# Side-chain changes in a minibinder against ribosomal silencing factor RsfS

The target is ribosomal silencing factor RsfS.

Target sequence: MTEQLSIIIKSADDKKAFDIKVLRITKLSSIADYFVILSGNSQRQVMSISDDIEEKMHNKGYELKHKEGYSTGKWILLDYGDIIVHVFHKEDRDFYNLERLWADAEDIDIESFI

Starting binder sequence: SNPKIARMERKMDELFDLAERLARRGELSPEDYDGIVGDLIEAWLINARLELSEDPERIAEIEARADEIMAKLDRDIDELKELARRAQ

The two are predicted to dock like this:
């Protein structure tokens, strides 16, 4: 788990993603252990962040289960099973009270992964 | 966009508001509150997939799961309403 998060967060940081948040949801739900929420400033950057994460995860043998929303570059979902990554364009980040849900969950310090 | 998204959001809003109110009043245990938040997180993820998926076969699968989750949210809402009634 730590290696996967490290790859994702470092890739996002290398590609200049912002508002990087890691939500631990293990004790709240069995659907995953983590949500990783990232933002990009443009459609191209959102796609570039997604591409880099996928490439680096693949190179380490971590299989992507599903990818949704790639063609729009507004919100890309990368499903790695225990980790679900959300790459948002800045204008689309506020989908249905995500921050309300975030307030109740454990926020992980990302500096330890960079 | 898919009409189930708005329907899910209305149920999520009602459930979240009710759970927060009961928790603030000490009428819902932290463990039960966390269970409600877990259901809301699952609902949120399914709505995300409804918004994002473009494959008709995958959309049908996600819609079936959305119906199951909306039924679960309805049961949660009913349970919290009963709890609120008994606490008065």
């Amino acid at each position: 788990m730590t290696e996967q998060l490290s790859i994702i967060i470092k890739s996002a940081d290398d590609k200049k993603a912002f508002d990087i948040k890691v939500l631990r949801i293990t004790k709240l739900s069995s659907i995953a252990d983590y949500f990783v929420i990232l933002s990009g400033n443009s459609q191209r950057q959102v796609m570039s962040i997604s591409d880099d994460i996928e490439e680096k995860m693949h190179n380490k043998g971590y299989e992507l289960k599903h990818k949704e929303g790639y063609s729009t570059g507004k919100w890309i979902l990368l499903d790695y099973g225990d980790i679900i990554v959300h790459v948002f364009h800045k204008e689309d980040r506020d989908f249905y009270n995500l921050e309300r849900l975030w307030a109740d969950a454990e926020d992980i310090d990302i500096e330890s992964f960079i | 966009s898919n009409p189930k998204i708005a329907r899910m959001e209305r149920k999520m809003d009602e459930l979240f508001d009710l759970a927060e109110r009961l928790a603030r009043r000490g009428e819902l245990s932290p463990e039960d509150y966390d269970g409600i938040v877990g259901d809301l997180i699952e609902a949120w993820l399914i709505n995300a997939r409804l918004e994002l998926s473009e494959d008709p076969e995958r959309i049908a699968e996600i819609e079936a799961r959305a119906d199951e989750i909306m039924a679960k949210l309805d049961r949660d809402i009913d349970e919290l309403k009963e709890l609120a009634r008994r606490a008065q």

All structures and binding effects described here are computed, and only experiments could confirm them.

## Mutant 1

The starting binder receives Ser29→Asp/Tyr33→Arg/Asp34→Glu/Glu51→Arg. Ser29 has no steady partner, Tyr33 hydrogen-bonds to target Asp104, Asp34 rests on target Leu28, and Glu51 grazes target Trp75.

Predicted affinity increases, and this mutant becomes the working design. Arg33 forms a salt bridge with Asp104, Glu34 stays on Leu28, and Asp29 remains free. Arg51 meets target Tyr96, while binder Met12 and Asp13 lose contacts there. Better charge pairing may contribute, but no single change can be credited.

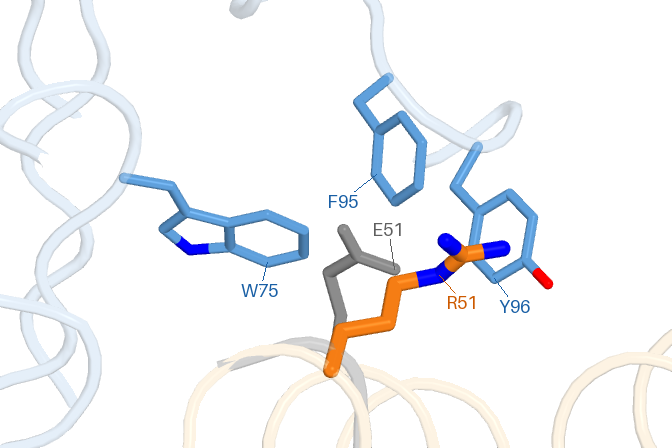
Glu51→Arg, with the old side chain gray, the new one orange, and target Trp75, Phe95 and Tyr96 blue. Only one of the repeated predictions is pictured each time, with dashes for its possible hydrogen bonds; only those that persist from model to model count as bonds in the text.

## Mutant 2

Ala48→Ser adds a hydroxyl to a small side chain lying against target Trp75.

The change is predicted to be harmful and is dropped. Serine still touches the ring, so the likely cost is a polar group partly shielded from water without a compensating hydrogen bond.

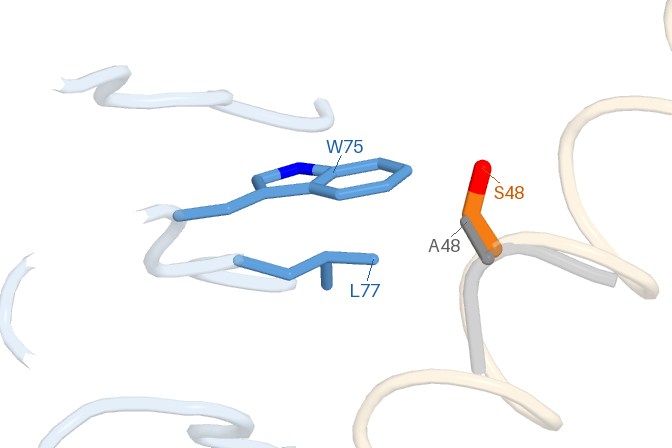
Ala48→Ser beside target Trp75 and Leu77.

## Mutant 3

In the binder's first helix, Phe16→Tyr alters a ring that leans on target Arg100.

Computed binding goes up, and Tyr16 joins the working design. Tyrosine keeps the same partner, while binder Asp17 loses its salt bridge to Arg100. These contacts do not explain the gain.

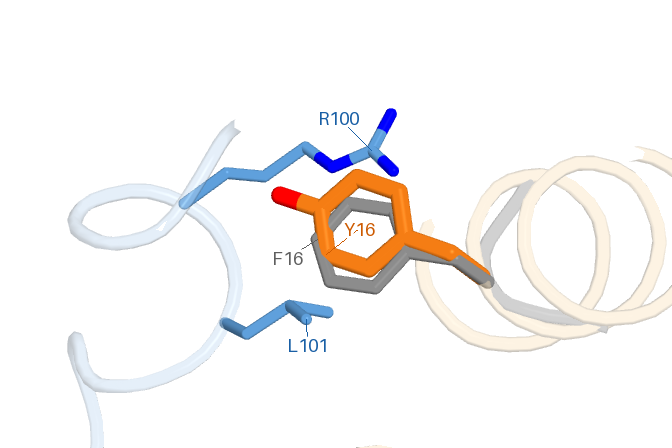
Phe16→Tyr near target Arg100 and Leu101.

## Mutant 4

This mutant carries Glu34→Gln/Gly38→Asp/Arg49→Ile/Glu54→Arg. Glu34 contacts target Leu28, which Gly38 only brushes. Arg49 forms a salt bridge with target Asp79, and Glu54 hydrogen-bonds to target Ser71.

Predicted affinity decreases sharply, so the working design stands. Both polar links disappear, and Asp38 replaces residue 34 against Leu28. The lost links are plausible causes, though the changes cannot be separated.

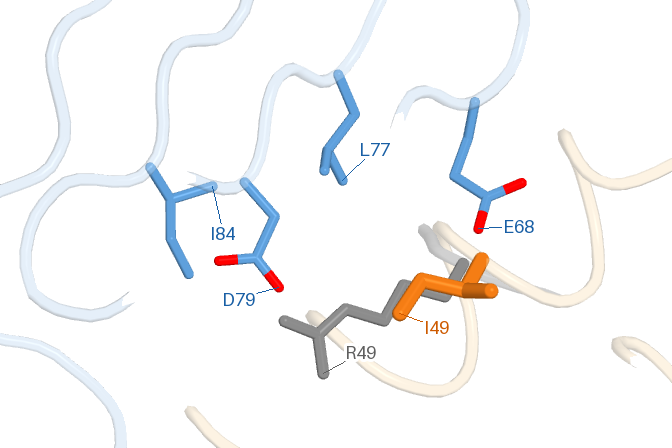
Arg49→Ile with target Glu68, Leu77 and Asp79.

## Mutant 5

Ile41→Leu reshapes a second-helix side chain nestled against target Ile25, Leu28 and Phe35.

The change is predicted to be neutral and is not adopted. Leucine trades Phe35 for target Leu101, suggesting that this hydrophobic patch accepts either branching pattern.

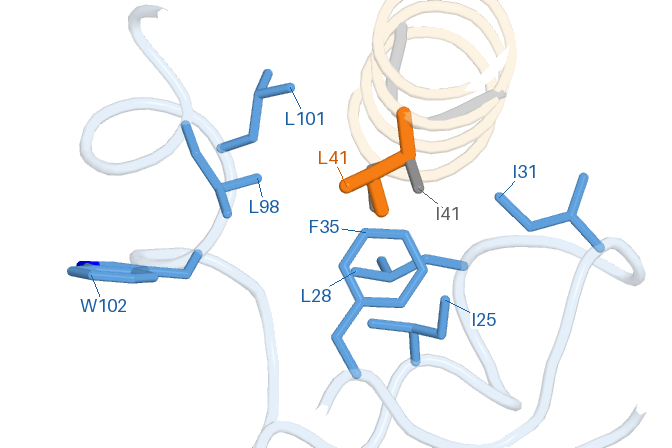
Ile41→Leu among target Ile25, Leu28, Phe35 and Leu101.

## Mutant 6

Ile41→Asp/Leu45→Met changes the same isoleucine and, one turn along, a leucine touching target Ile31, Phe35 and Ile84.

The pair is predicted to be strongly deleterious and is discarded. Met45 keeps leucine's partners, whereas Asp41 leaves its patch and hydrogen-bonds to target Trp102. A carboxylate in nonpolar surroundings is the likelier cause.

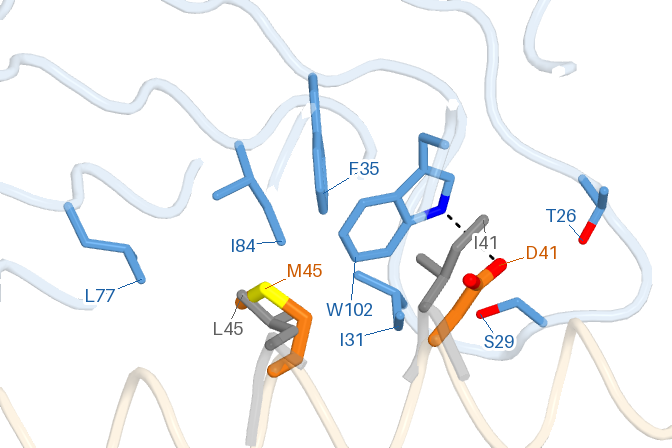
Ile41→Asp/Leu45→Met with target Ile31, Phe35, Ile84 and Trp102.

## Mutant 7

The changes are Trp44→Asn/Leu45→Ile/Ala48→Met/Ser53→Ile. Trp44 sits among target Phe35, Trp75, His86, Tyr96, Leu98 and Leu101, hydrogen-bonding to the Tyr96 backbone. Leu45 and Ala48 make the neighboring nonpolar contacts, and Ser53 hydrogen-bonds to target Glu68.

Computed binding goes down steeply, and nothing is kept. The binder can no longer be placed reliably on the target. Removing the large indole may be responsible, but that change is not isolated here.

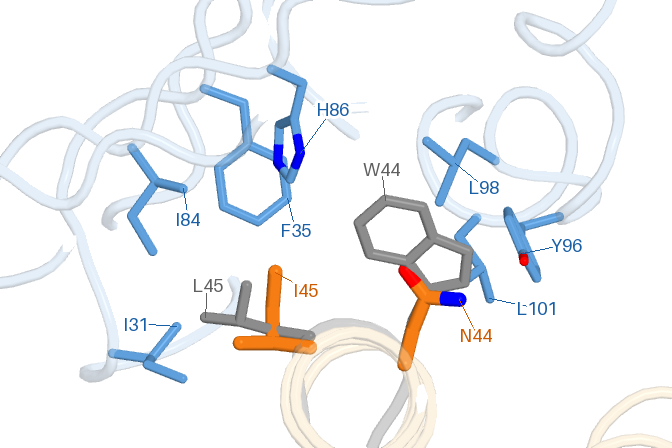
Trp44→Asn/Leu45→Ile with target Ile31, Phe35, His86 and Tyr96.

## Mutant 8

Ile41→Leu/Arg58→Trp pairs the earlier swap at the hydrophobic patch with a third-helix change. Arg58 lies against target His66 and forms a salt bridge with target Glu68.

The combination is expected to enhance affinity and becomes the working design. Leu41 again reaches target Leu101. Trp58 contacts His66 and hydrogen-bonds to Glu68, which gains a salt bridge from binder Arg49. Since Leu41 alone is predicted to be harmless, tryptophan probably supplies the benefit, perhaps by combining a broad ring with a hydrogen-bond donor.

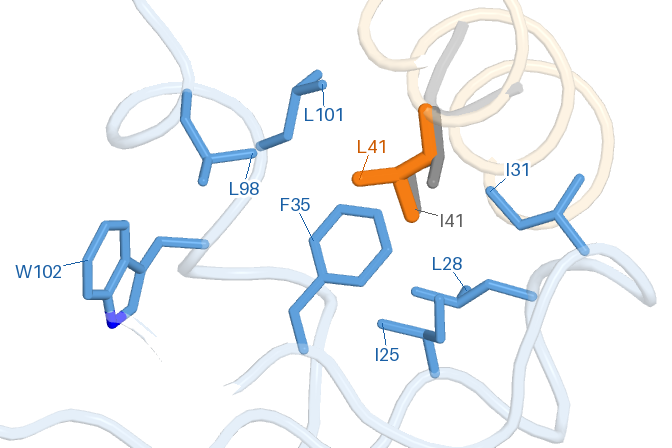
Ile41→Leu facing target Ile25, Leu28, Phe35 and Leu101.

## Mutant 9

Trp44→His puts a smaller ring in the pocket lined by target Phe35, Trp75, His86, Tyr96 and Leu98.

Predicted affinity decreases, and Trp44 stays. Histidine preserves the hydrogen bond to the Tyr96 backbone but fits closely against only Leu98. That bond apparently cannot make up for an underfilled pocket.

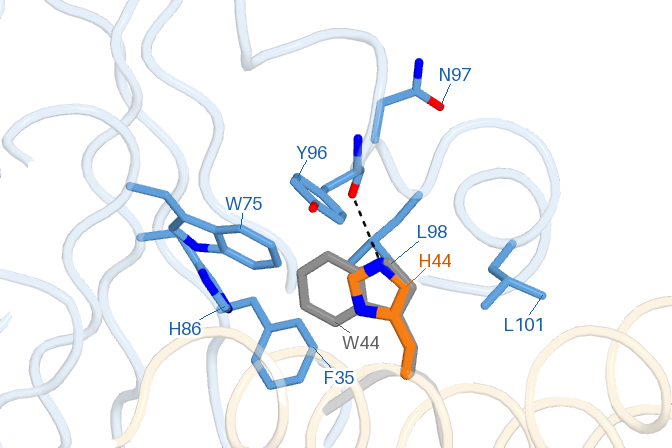
Trp44→His with target Phe35, Trp75, Tyr96 and Leu98.

## Mutant 10

Arg49→Gln/Trp58→Gln replaces the arginine bridging target Glu68 and Asp79 and the tryptophan engaging target His66 and Glu68.

This mutant is predicted to be very harmful and is set aside. Gln58 hydrogen-bonds to His66 and Glu68, but Gln49 merely skims target Leu77, and binder Trp44 loses its hydrogen bond. Lost charge pairing and lost ring packing may both matter.

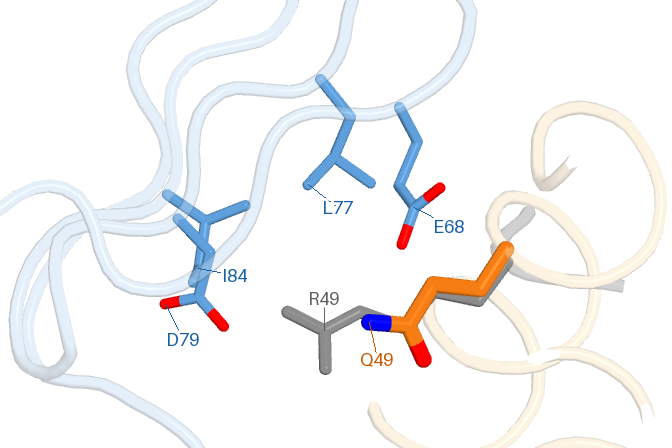
Arg49→Gln near target Glu68, Leu77 and Asp79.

## Mutant 11

Glu34→Thr/Arg49→Leu alters the same bridging arginine and a glutamate that pairs with target Lys27 while touching target Leu28.

Computed binding goes far down, and neither change is retained. Thr34 still meets Leu28 and Leu49 settles on target Leu77, but the salt bridges at both positions vanish. Nonpolar contact seems a poor substitute for them.

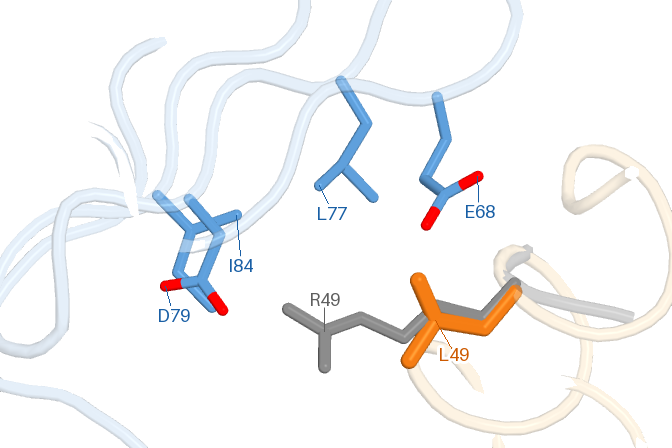
Arg49→Leu near target Glu68, Leu77 and Asp79.

## Mutant 12

Leu41→Gly removes the side chain that contacts target Ile25, Leu28 and Leu101.

The change is expected to reduce affinity greatly, so Leu41 remains. Glycine scarcely reaches target Trp102, and binder Glu34, Val37 and Trp44 also lose contacts. It probably leaves a cavity and may loosen the helix.

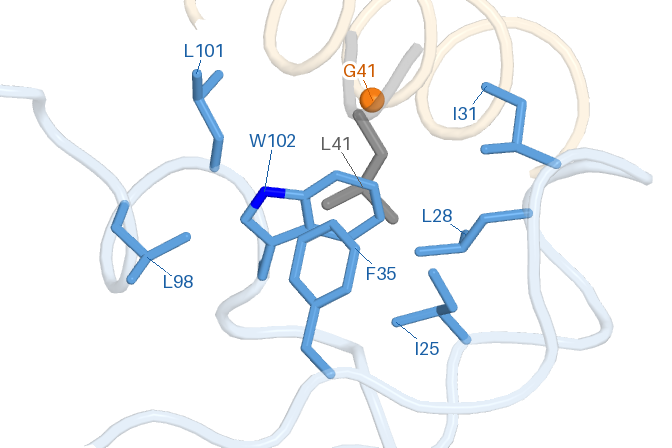
Leu41→Gly with target Ile25, Leu28, Leu101 and Trp102.

## Mutant 13

Next comes Asp13→Trp/Gly38→Ile/Trp44→Asp/Leu52→Asn. Asp13 pairs with target Arg100, Gly38 brushes target Leu28 and Ser29, and Trp44 fills its pocket. Leu52 covers target Glu68, Gly69, Trp75 and Leu77.

The set is predicted to be severely deleterious and is rejected. No dependable binding arrangement emerges, so new contacts cannot be assigned. A charge in the largely nonpolar tryptophan pocket is one plausible cause.

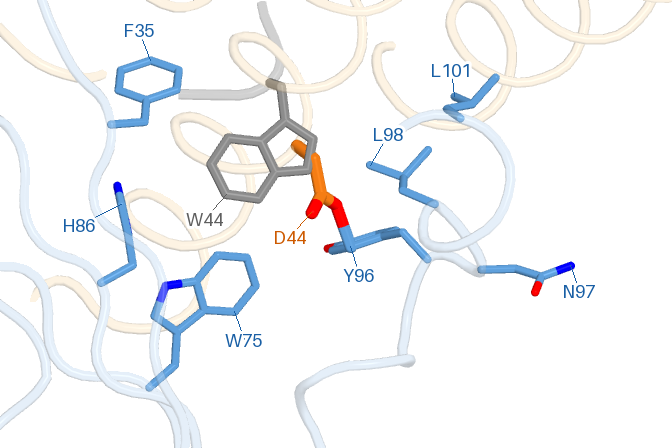
Trp44→Asp with target Phe35, Trp75, His86 and Tyr96.

## Mutant 14

Asp13→Trp now appears alone, replacing the first-helix residue salt-bridged to target Arg100.

Computed binding goes down, and Asp13 is kept. Tryptophan touches target Asn97 and Leu101, and other binder residues gain packing, although Val37 separates from target Asp104. The added surface apparently does not repay the lost charge pair.

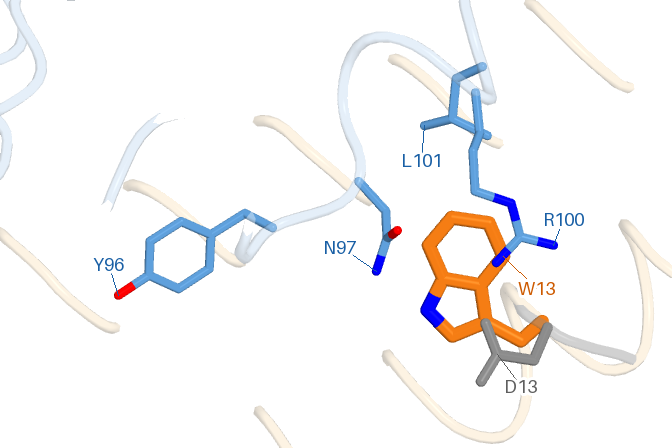
Asp13→Trp beside target Asn97, Arg100 and Leu101.

## Mutant 15

This mutant combines Met12→Arg/Leu41→Arg/Ala48→Gly/Leu52→Ile. Met12 grazes target Arg100, Leu41 occupies the hydrophobic patch, and Ala48 and Leu52 both touch target Trp75.

Predicted affinity decreases greatly, leaving the working design unchanged. Arg41 hydrogen-bonds to the backbone of target Leu101, Arg12 finds no steady partner, Gly48 nearly loses Trp75, and Ile52 keeps most contacts. Salt bridges to target Arg100 and Asp104 disappear. Charge at position 41 may again be costly, though other changes could share the blame.

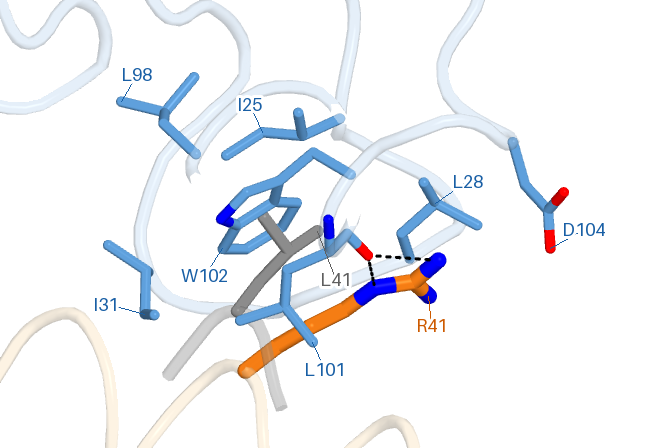
Leu41→Arg with target Leu28, Leu101 and Trp102.

## Mutant 16

Trp44→Ile/Trp58→Arg exchanges the pocket tryptophan and the one resting on target His66.

The pair is expected to reduce affinity sharply and is not carried forward. Arg58 regains its salt bridge to target Glu68. Ile44 touches target Tyr96, Leu98 and Leu101 but loses Phe35, Trp75, His86 and the backbone hydrogen bond. Reverting position 58 likely explains part of the drop, and hydrophobicity alone seems insufficient at 44.

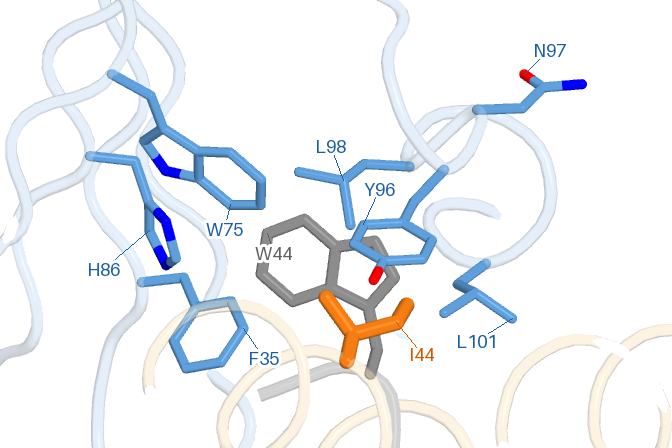
Trp44→Ile with target Phe35, Trp75, Tyr96 and Leu98.

## Mutant 17

Trp58→Asn substitutes a short amide for the ring that contacts target His66 and hydrogen-bonds to target Glu68.

The change is predicted to be highly deleterious, so Trp58 stays. Asparagine keeps the hydrogen bond but loses His66, suggesting that packing provides much of this position's value.

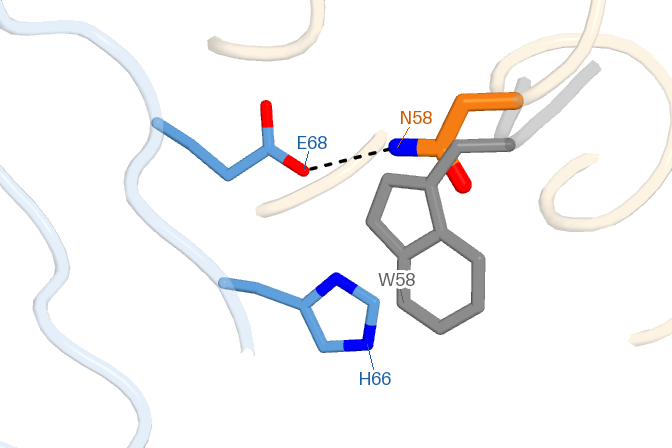
Trp58→Asn beside target His66 and Glu68.

## The final design and what the target favors

The best design is mutant 8, whose predicted affinity is far above that of the starting binder. It carries Phe16→Tyr/Ser29→Asp/Tyr33→Arg/Asp34→Glu/Ile41→Leu/Glu51→Arg/Arg58→Trp.

Final binder sequence: SNPKIARMERKMDELYDLAERLARRGELDPEDREGIVGDLLEAWLINARLRLSEDPEWIAEIEARADEIMAKLDRDIDELKELARRAQ

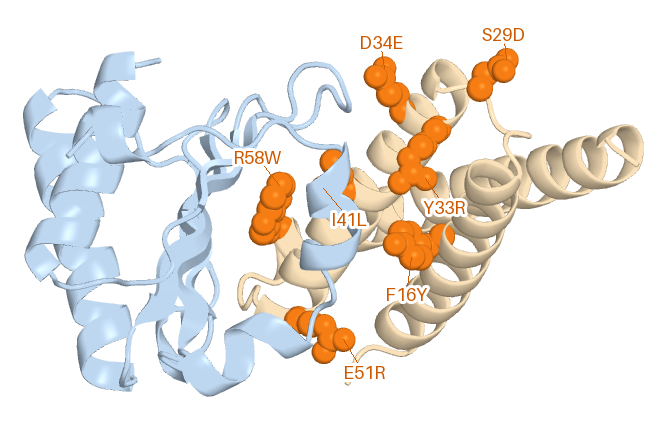
The final complex, with the target pale blue, the binder pale orange, and side chains that differ from the start as orange spheres.

The predictions favor a nonpolar core along the binder's second helix. Trp44 fills the pocket around target Phe35, Trp75 and Leu98 while bonding to the Tyr96 backbone. Leucine or isoleucine suits position 41, and alanine is preferred to serine at 48. Leu45 and Leu52 extend this surface, though neither is tested alone. On the third helix, tryptophan is favored at 58, against target His66 and Glu68.

Around this core, the predictions favor complementary charges: Arg49 for target Glu68 and Asp79, Asp13 for target Arg100, Arg33 for target Asp104, and Glu34 for target Lys27. Of these, only Asp13 is tested by itself, although every mutant lacking Arg49 fares much worse. The changes to avoid, by these estimates, are shrinking either tryptophan, putting glycine or a charge at 41, and trading salt bridges for nonpolar contact.